The binder covers a stretch of strands and adjoining loops on a DUF4340 domain-containing protein, a surface where charged side chains lie among leucines and methionines. It is an antibody Fv, with VH and VL each numbered sequentially rather than by an antibody scheme.

Target sequence: MGQLLRLNFENVDNTFKLLSALPNDRRVDELELLVNGEMKVLQRDGEKWKFKDNENFDSNRLADAIGKAITLRFRII

Starting design: VH: QVQLVQSGAEVKKPGASVKVSCKAFGYIFTGANIHWVRQAPGQGLEWVGWISAQNGNTRYAQKFQGRVTMTRDTSISTAYMELSRLRSDDTAVYYCARQDLDLVPRLDSWGQGTMVTVSS VL: DIQMTQSPSSVSASVGDRVTIACQASQYVKSYLNWYQQRPGKAPQLLIYAASSLQSGVPSRFSGSGSGTDFTLTINSLQPEDFATYYCQQSYSSPWTFGGGTKLEIK

In silico complex, binder last:
């Protein structure tokens, strides 16, 4: 279980925490996260990220920002 | 030591509003969500919602949407729940409870409860 | 919303008995299932989190098991102070819903 991380996105402070174990090869299509205290599943959506079973445009922009931050920090492929 | 201290009991008439406070001690207030849970006399626990102490975002149970407002004041480590247009079936003990954002989701510390009685 | 169903609604048992309380979620909650103890006139207290992890300070006679939708709280060697109502609660998705409670009465 990862460290609690912070992200300022569009002038709102967010927290997220990686709950899934990362595979050794760092190839990940889904991630379980605690986002602002709520369980979310983050999925790839082409070159972007989205929350699983979520069609809300604004929350998926946050999902993409978090996914990119995780990709950079943990070297996800 | 984590402690949540709530405001005292309230007696209200139908149609009024009540605002309950929950002051936090012993942890970094902005590192947690504060949940509100109520319990009518002789009944079970009912989740009302939560507020992020960090950014003020809220989530309310649908049954309370439009009647509940949760706020916080980070300068005094205090969360508030205001319930409006009270009716007799809002009579309950209202608890605040902490969710540490750095831990697996759970309510690991609870306030002592605030009795709200709504009667004519 | 995920509905939580507890059974039994009440149980009578003697000191030293083993008591088992069941909790069923209407939808998959993985292991994000918590148990709380509420003694008469007191606030709830966390006993078990993540289905099977003991909260600090909770006696080892309490244990939890299950995943997915079916969960169990077990109290081994029941003590007089265990007279209370027990609630399960899922923390998998909002709203964080509670079971209806199980009142444990000591004979």
């Amino acid at each position: 279980m990862g460290q609690l991380l912070r992200l300022n996105f569009e002038n709102v402070d967010n927290t997220f925490k990686l709950l899934s174990a990362l595979p050794n090869d760092r190839r990940v299509d889904e991630l379980e996260l605690l986002v602002n205290g709520e369980m979310k599943v983050l999925q790839r959506d082409g070159e972007k990220w989205k929350f699983k079973d979520n069609e809300n445009f604004d929350s998926n922009r946050l999902a993409d920002a978090i996914g990119k931050a995780i990709t950079l920090r943990f070297r996800i492929i | 030591q984590v402690q949540l201290v709530q405001s005292g009991a309230e007696v209200k008439k139908p149609g009024a509003s009540v605002k309950v406070s929950c002051k936090a001690f012993g942890y970094i207030f902005t590192g947690a969500n504060i949940h509100w849970v109520r319990q009518a006399p002789g009944q079970g626990l009912e989740w009302v919602g939560w507020i992020s102490a960090q950014n003020g975002n809220t989530r309310y149970a649908q049954k309370f949407q439009g009647r509940v407002t949760m706020t916080r004041d980070t300068s005094i480590s205090t969360a508030y729940m205001e319930l409006s247009r009270l009716r007799s079936d809002d009579t309950a003990v209202y608890y605040c409870a902490r969710q540490d954002l750095d831990l697996v989701p759970r309510l690991d510390s609870w306030g002592q409860g605030t009795m709200v009685t709504v009667s004519s | 919303d995920i509905q939580m169903t507890q059974s039994p609604s009440s149980v009578s048992a003697s000191v030293g008995d083993r008591v088992t309380i069941a909790c069923q979620a209407s939808q998959y909650v993985k292991s994000y299932l918590n148990w709380y103890q509420q003694r008469p006139g007191k606030a709830p207290q966390l006993l078990i989190y993540a289905a099977s992890s003991l909260q600090s300070g909770v006696p080892s006679r309490f244990s939890g098991s299950g995943s997915g939708t079916d969960f169990t709280l077990t109290i081994n060697s029941l003590q007089p102070e265990d007279f209370a109502t027990y609630y399960c609660q899922q923390s998998y998705s909002s709203p964080w819903t509670f079971g209806g409670g199980t009142k444990l009465e000591i004979k």

All structures and outcomes here are computed predictions, and none has been tested experimentally. Each design is built on and compared with the reference, the best design so far, which is initially the starting sequence.

## Design 1: VH Asn33

In CDR-H1, VH Asn33 hydrogen-bonds to the backbone of target Asn36. Does serine in place of Asn33 make the association less stable?

Yes, association is predicted to become far less stable, and no reliable bound structure emerges. Serine can form hydrogen bonds, but it is probably too short to reach this backbone. The reference stays.

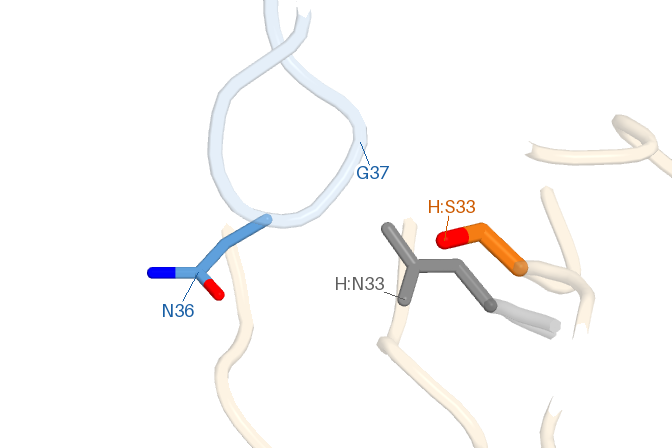
Serine (orange) in place of VH Asn33 (gray), with target Asn36 and Gly37 in blue. In every panel, a dashed line is a polar contact in that particular model; the text goes by what most predictions agree on, which may be fewer bonds.

## Design 2: VL Tyr32

In CDR-L1, VL Tyr32 rests against target Met39. Would a design with phenylalanine in place of Tyr32 outcompete the reference?

Yes, plausibly it would: predicted binding improves, and this becomes the reference. Phenylalanine touches target Leu19 as well as Met39, suggesting that a ring without the hydroxyl better suits this nonpolar patch. Elsewhere, VH Arg59 gains packing against target Glu38, while VH Gln99, VH Leu101 and VL Lys30 lose theirs against target Gly37, Leu4 and Glu32, respectively.

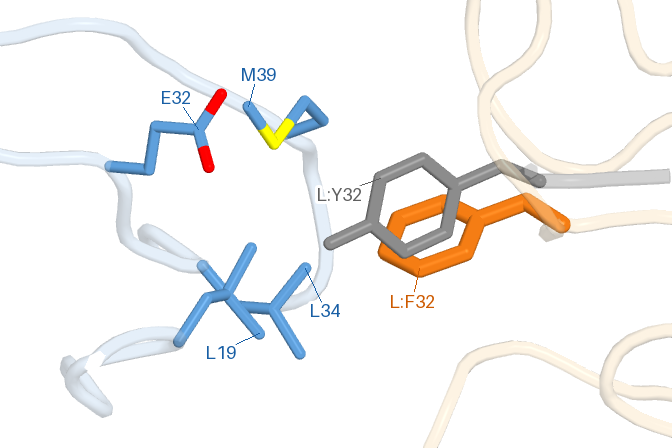
Phenylalanine in place of VL Tyr32, with target Leu19, Glu32, Leu34 and Met39.

## Design 3: VH Asn33

With VL Phe32 now present, VH Asn33 still bonds to the backbone of target Asn36. What does serine in place of Asn33 do to binding in this setting?

Predicted binding is greatly reduced, again without a dependable docked arrangement. The improvement in VL apparently cannot make up for disturbing this hydrogen bond, so asparagine remains.

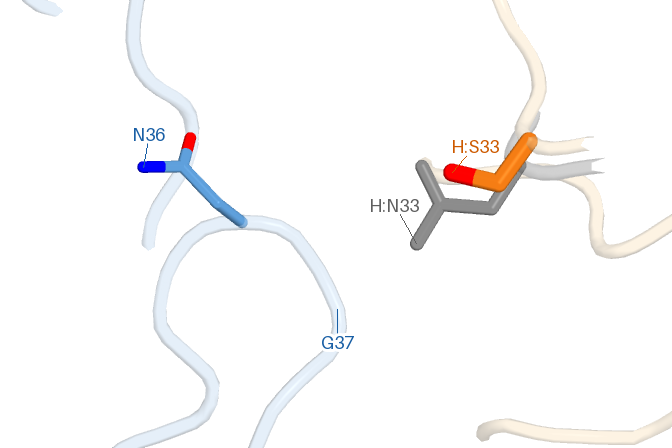
Serine in place of VH Asn33, beside target Asn36 and Gly37.

## Design 4: VH Leu101

In CDR-H3, VH Leu101 only grazes target Leu4, Thr15, Lys17, Asn36 and Gly37. Does lysine in place of Leu101 destabilize the association?

Yes, the modelled association is much less stable, and the change is dropped. The binder's placement becomes uncertain, but a positive charge near target Lys17 and the nonpolar Leu4 is a likely problem. Light contact does not mean that a position accepts any side chain.

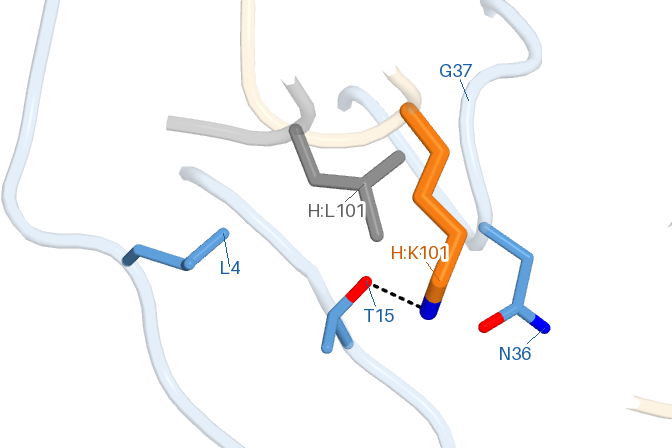
Lysine in place of VH Leu101, with target Leu4, Thr15, Asn36 and Gly37.

## Design 5: VH Pro105

VH Pro105, also in CDR-H3, sits against target Leu34. Would isoleucine in place of Pro105 let the binder outcompete the reference?

No, it is predicted to lose by a wide margin, with no trustworthy complex to inspect. Isoleucine is a reasonable partner for leucine, so the loss may instead reflect the backbone restraint that proline's ring gives the loop.

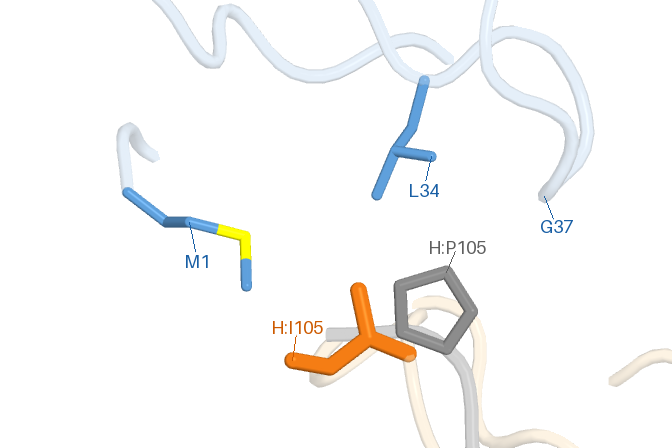
Isoleucine in place of VH Pro105, with target Met1, Leu34 and Gly37.

## Design 6: VH Arg59 and Leu101

In CDR-H2, VH Arg59 lies against target Glu38 and forms a salt bridge with it, close to the like charge of target Lys40. VH Leu101 brushes target Leu4 and nearby residues. How does binding respond to tyrosine in place of Arg59 and alanine in place of Leu101?

Computed binding falls sharply, and neither change is kept. No clear binding mode remains. Tyrosine cannot form the salt bridge and alanine may leave a gap, but their shares of the loss cannot be separated.

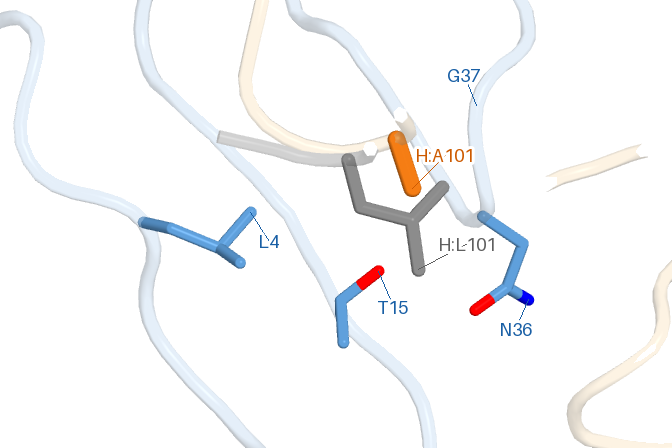
Alanine in place of VH Leu101, with target Leu4, Thr15, Asn36 and Gly37.

## Design 7: VH Pro105

The reference holds VH Pro105 against target Leu34. Does alanine in place of Pro105 make the complex less stable?

Yes, its predicted stability drops steeply and its geometry is left in doubt, so proline stays. Since both a small and a large nonpolar replacement fail, proline's shape probably matters more than hydrophobicity alone.

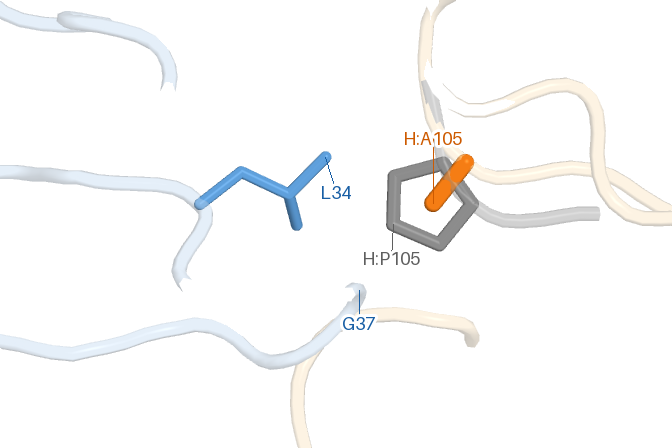
Alanine in place of VH Pro105, with target Leu34 and Gly37.

## Design 8: VH Leu101 and Asp102

Next to the lightly engaged VH Leu101, VH Asp102 touches target Leu4 and holds target Lys17 through a salt bridge and a backbone hydrogen bond. Would a design with tyrosine in place of both Leu101 and Asp102 outcompete the reference?

No, it is expected to lose heavily, and it cannot be placed reliably on the target. Two aromatic rings may crowd the loop, and the charge that pairs with target Lys17 is gone. Either could be responsible.

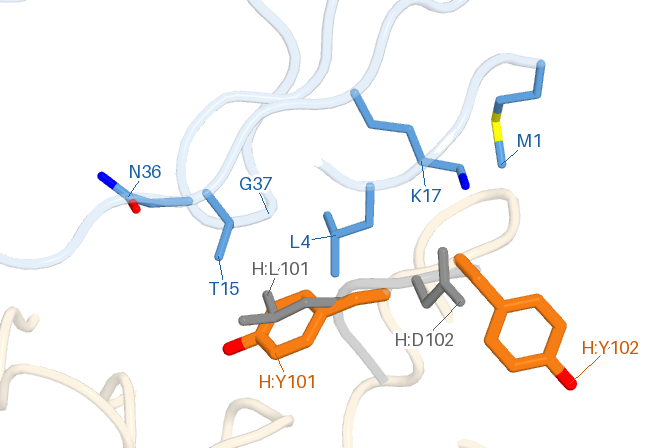
Tyrosines in place of VH Leu101 and Asp102, laid onto the reference's pose, with target Leu4, Thr15, Lys17 and Asn36.

## Design 9: VH Trp50 and VL Ser94

Target Glu38 lies against VH Trp50 of CDR-H2 and hydrogen-bonds to VL Ser94 of CDR-L3. What is the binding consequence of histidine in place of Trp50 together with arginine in place of Ser94?

Predicted binding is reduced, and the reference stands. Arginine packs against target Glu38 and makes a salt bridge with it, while histidine hardly reaches it. The lost tryptophan packing may outweigh the new charge pair, although neither change is tried alone.

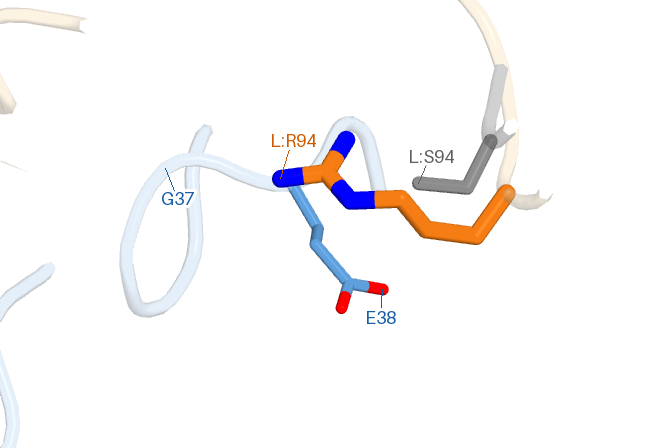
Arginine in place of VL Ser94, with target Gly37 and Glu38.

## Design 10: VH Gln54 and Asp102

In CDR-H2, VH Gln54 hydrogen-bonds to target Arg6 and leans on target Asp13, while VH Asp102 engages target Leu4 and Lys17. Do lysine in place of Gln54 and valine in place of Asp102 destabilize the association?

Yes, it is predicted to be far less stable, with no settled structure, and both changes are discarded. Lysine may be repelled by target Arg6, and valine cannot form a salt bridge with target Lys17. The pair does not show which matters more.

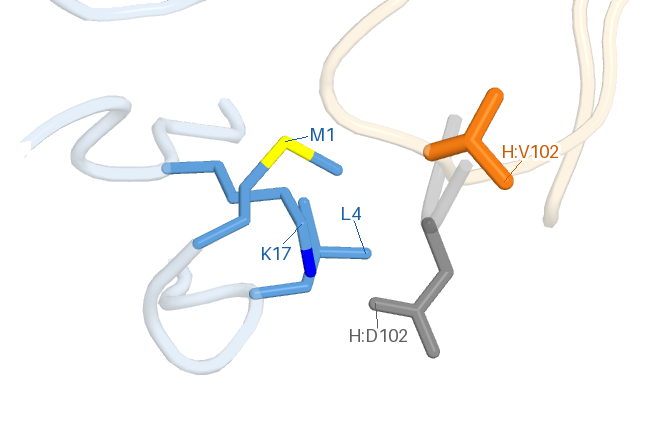
Valine in place of VH Asp102, overlaid on the reference's pose, with target Met1, Leu4 and Lys17.

## Design 11: VH Gln99 and Leu101

In CDR-H3, VH Gln99 hydrogen-bonds to the backbone of target Gly37, which VH Leu101 also skims. Would arginine in place of Gln99 and phenylalanine in place of Leu101 give a binder that outcompetes the reference?

No, the prediction puts it far behind and offers no credible docking. Both replacements are larger, so crowding against the target loop is plausible, as is loss of the hydrogen bond.

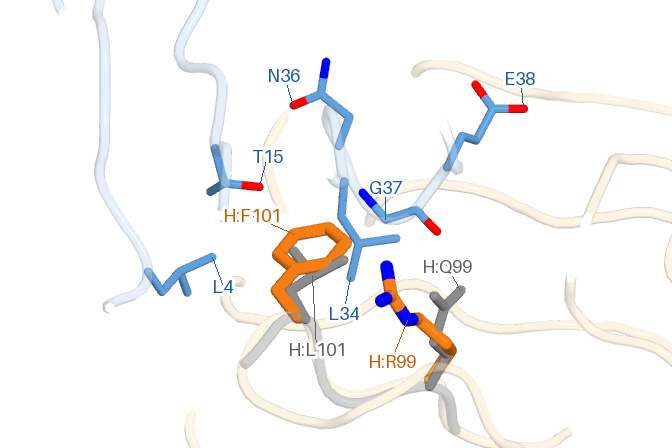
Arginine in place of VH Gln99 and phenylalanine in place of VH Leu101, laid onto the reference's pose, with target Leu4, Leu34, Asn36 and Gly37.

## Design 12: VH Asn33 and VL Ser94

VH Asn33 hydrogen-bonds to the backbone of target Asn36, and VL Ser94 to target Glu38. What happens to binding with serine in place of Asn33 and threonine in place of Ser94?

Modelled binding is much weaker, with contacts too uncertain to read, and the reference is unchanged. Serine at VH position 33 causes a large predicted loss by itself, so this says little about threonine except that it provides no rescue.

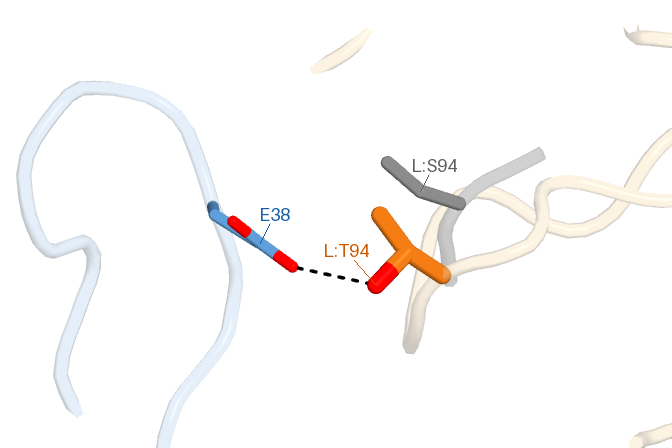
Threonine in place of VL Ser94, beside target Glu38.

## Design 13: VL Phe32

VL Phe32 covers target Leu19 and Met39. Does proline in place of Phe32 make the association less stable?

No, predicted stability is about the same, and the reference keeps phenylalanine. Proline retains packing with target Met39 but not Leu19. VH Leu101 now meets target Asn36, and VH Pro105 meets target Met39. Meanwhile, target Glu38 loses its packing with VH Arg59 and its hydrogen bond with VL Ser94, and VH Val104 leaves target Met1. These gains and losses may roughly cancel.

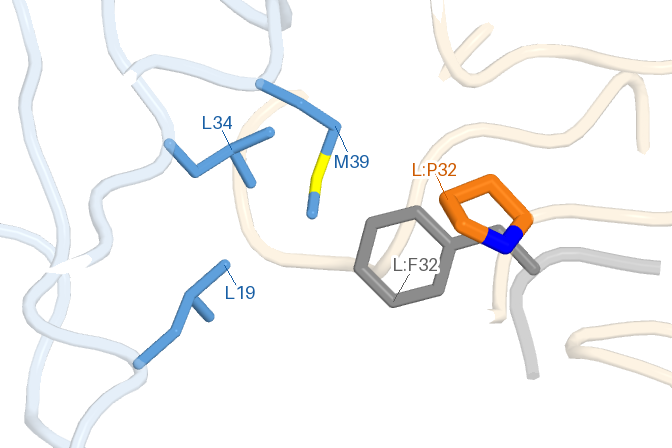
Proline in place of VL Phe32, with target Leu19, Leu34 and Met39.

## Design 14: VH Gln54

VH Gln54 makes a hydrogen bond to target Arg6 and lies against target Asp13. Would a design with leucine in place of Gln54 outcompete the reference?

Yes, it is predicted to win by a large margin, and it becomes the reference. Leucine keeps the contact with target Asp13 and gives up the hydrogen bond, so the contacts alone do not explain the gain. Perhaps that bond fails to repay the cost of stripping water from glutamine.

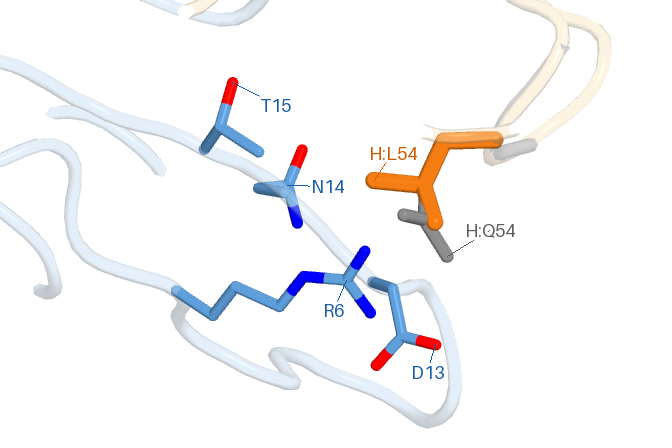
Leucine in place of VH Gln54, with target Arg6, Asp13, Asn14 and Thr15.

## Design 15: VH Asn57 and Val104

In the current reference, neither VH Asn57 in CDR-H2 nor VH Val104 in CDR-H3 touches the target consistently. How is binding affected by leucine in place of each?

Predicted binding is enhanced, and both changes are kept. VH Leu57 settles against target Asn36, which also gains a hydrogen bond from VH Asn55, while VH Leu104 just reaches target Leu19. Fuller contact around target Asn36 may explain the gain, but neither change can be credited alone.

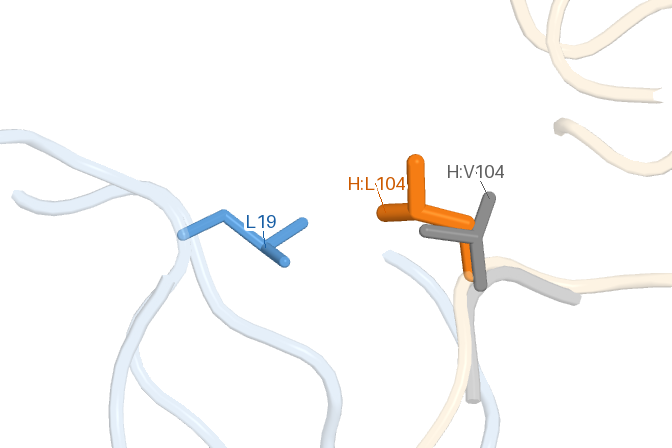
Leucine in place of VH Val104, beside target Leu19.

## What the target wants

The best design overall carries VL Phe32 and VH Leu54, Leu57 and Leu104, and is predicted to bind far better than the start.

Its sequence: VH: QVQLVQSGAEVKKPGASVKVSCKAFGYIFTGANIHWVRQAPGQGLEWVGWISALNGLTRYAQKFQGRVTMTRDTSISTAYMELSRLRSDDTAVYYCARQDLDLLPRLDSWGQGTMVTVSS VL: DIQMTQSPSSVSASVGDRVTIACQASQYVKSFLNWYQQRPGKAPQLLIYAASSLQSGVPSRFSGSGSGTDFTLTINSLQPEDFATYYCQQSYSSPWTFGGGTKLEIK

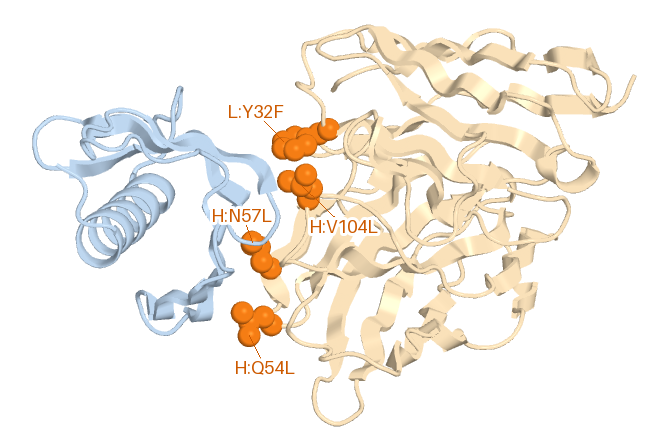
The final complex, with the target pale blue, the binder pale orange and the side chains that differ from the start as orange spheres.

The predictions favor a binder that grips the target from Leu34 to Met39. The amides of VH Asn33 and Gln99 bond to the backbone of target Asn36 and Gly37, while aromatic VH Trp50 and positive VH Arg59 meet target Glu38. VH Pro105 supplies a rigid ring against target Leu34, and acidic VH Asp102 pairs with target Lys17 nearby. The evidence is firmest for VH Asn33 and Pro105, because the others are changed only in pairs.

Around this core, the predictions favor nonpolar side chains: leucine at VH position 54 against target Arg6 and Asp13, phenylalanine or proline at VL position 32 against target Met39, and leucines at VH positions 57 and 104 taken together. They argue against shortening VH Asn33, replacing VH Pro105 or putting lysine at VH position 101 and, less directly, against removing the VH salt bridges, shrinking VH Trp50 or adding bulk at VH positions 99, 101 and 102.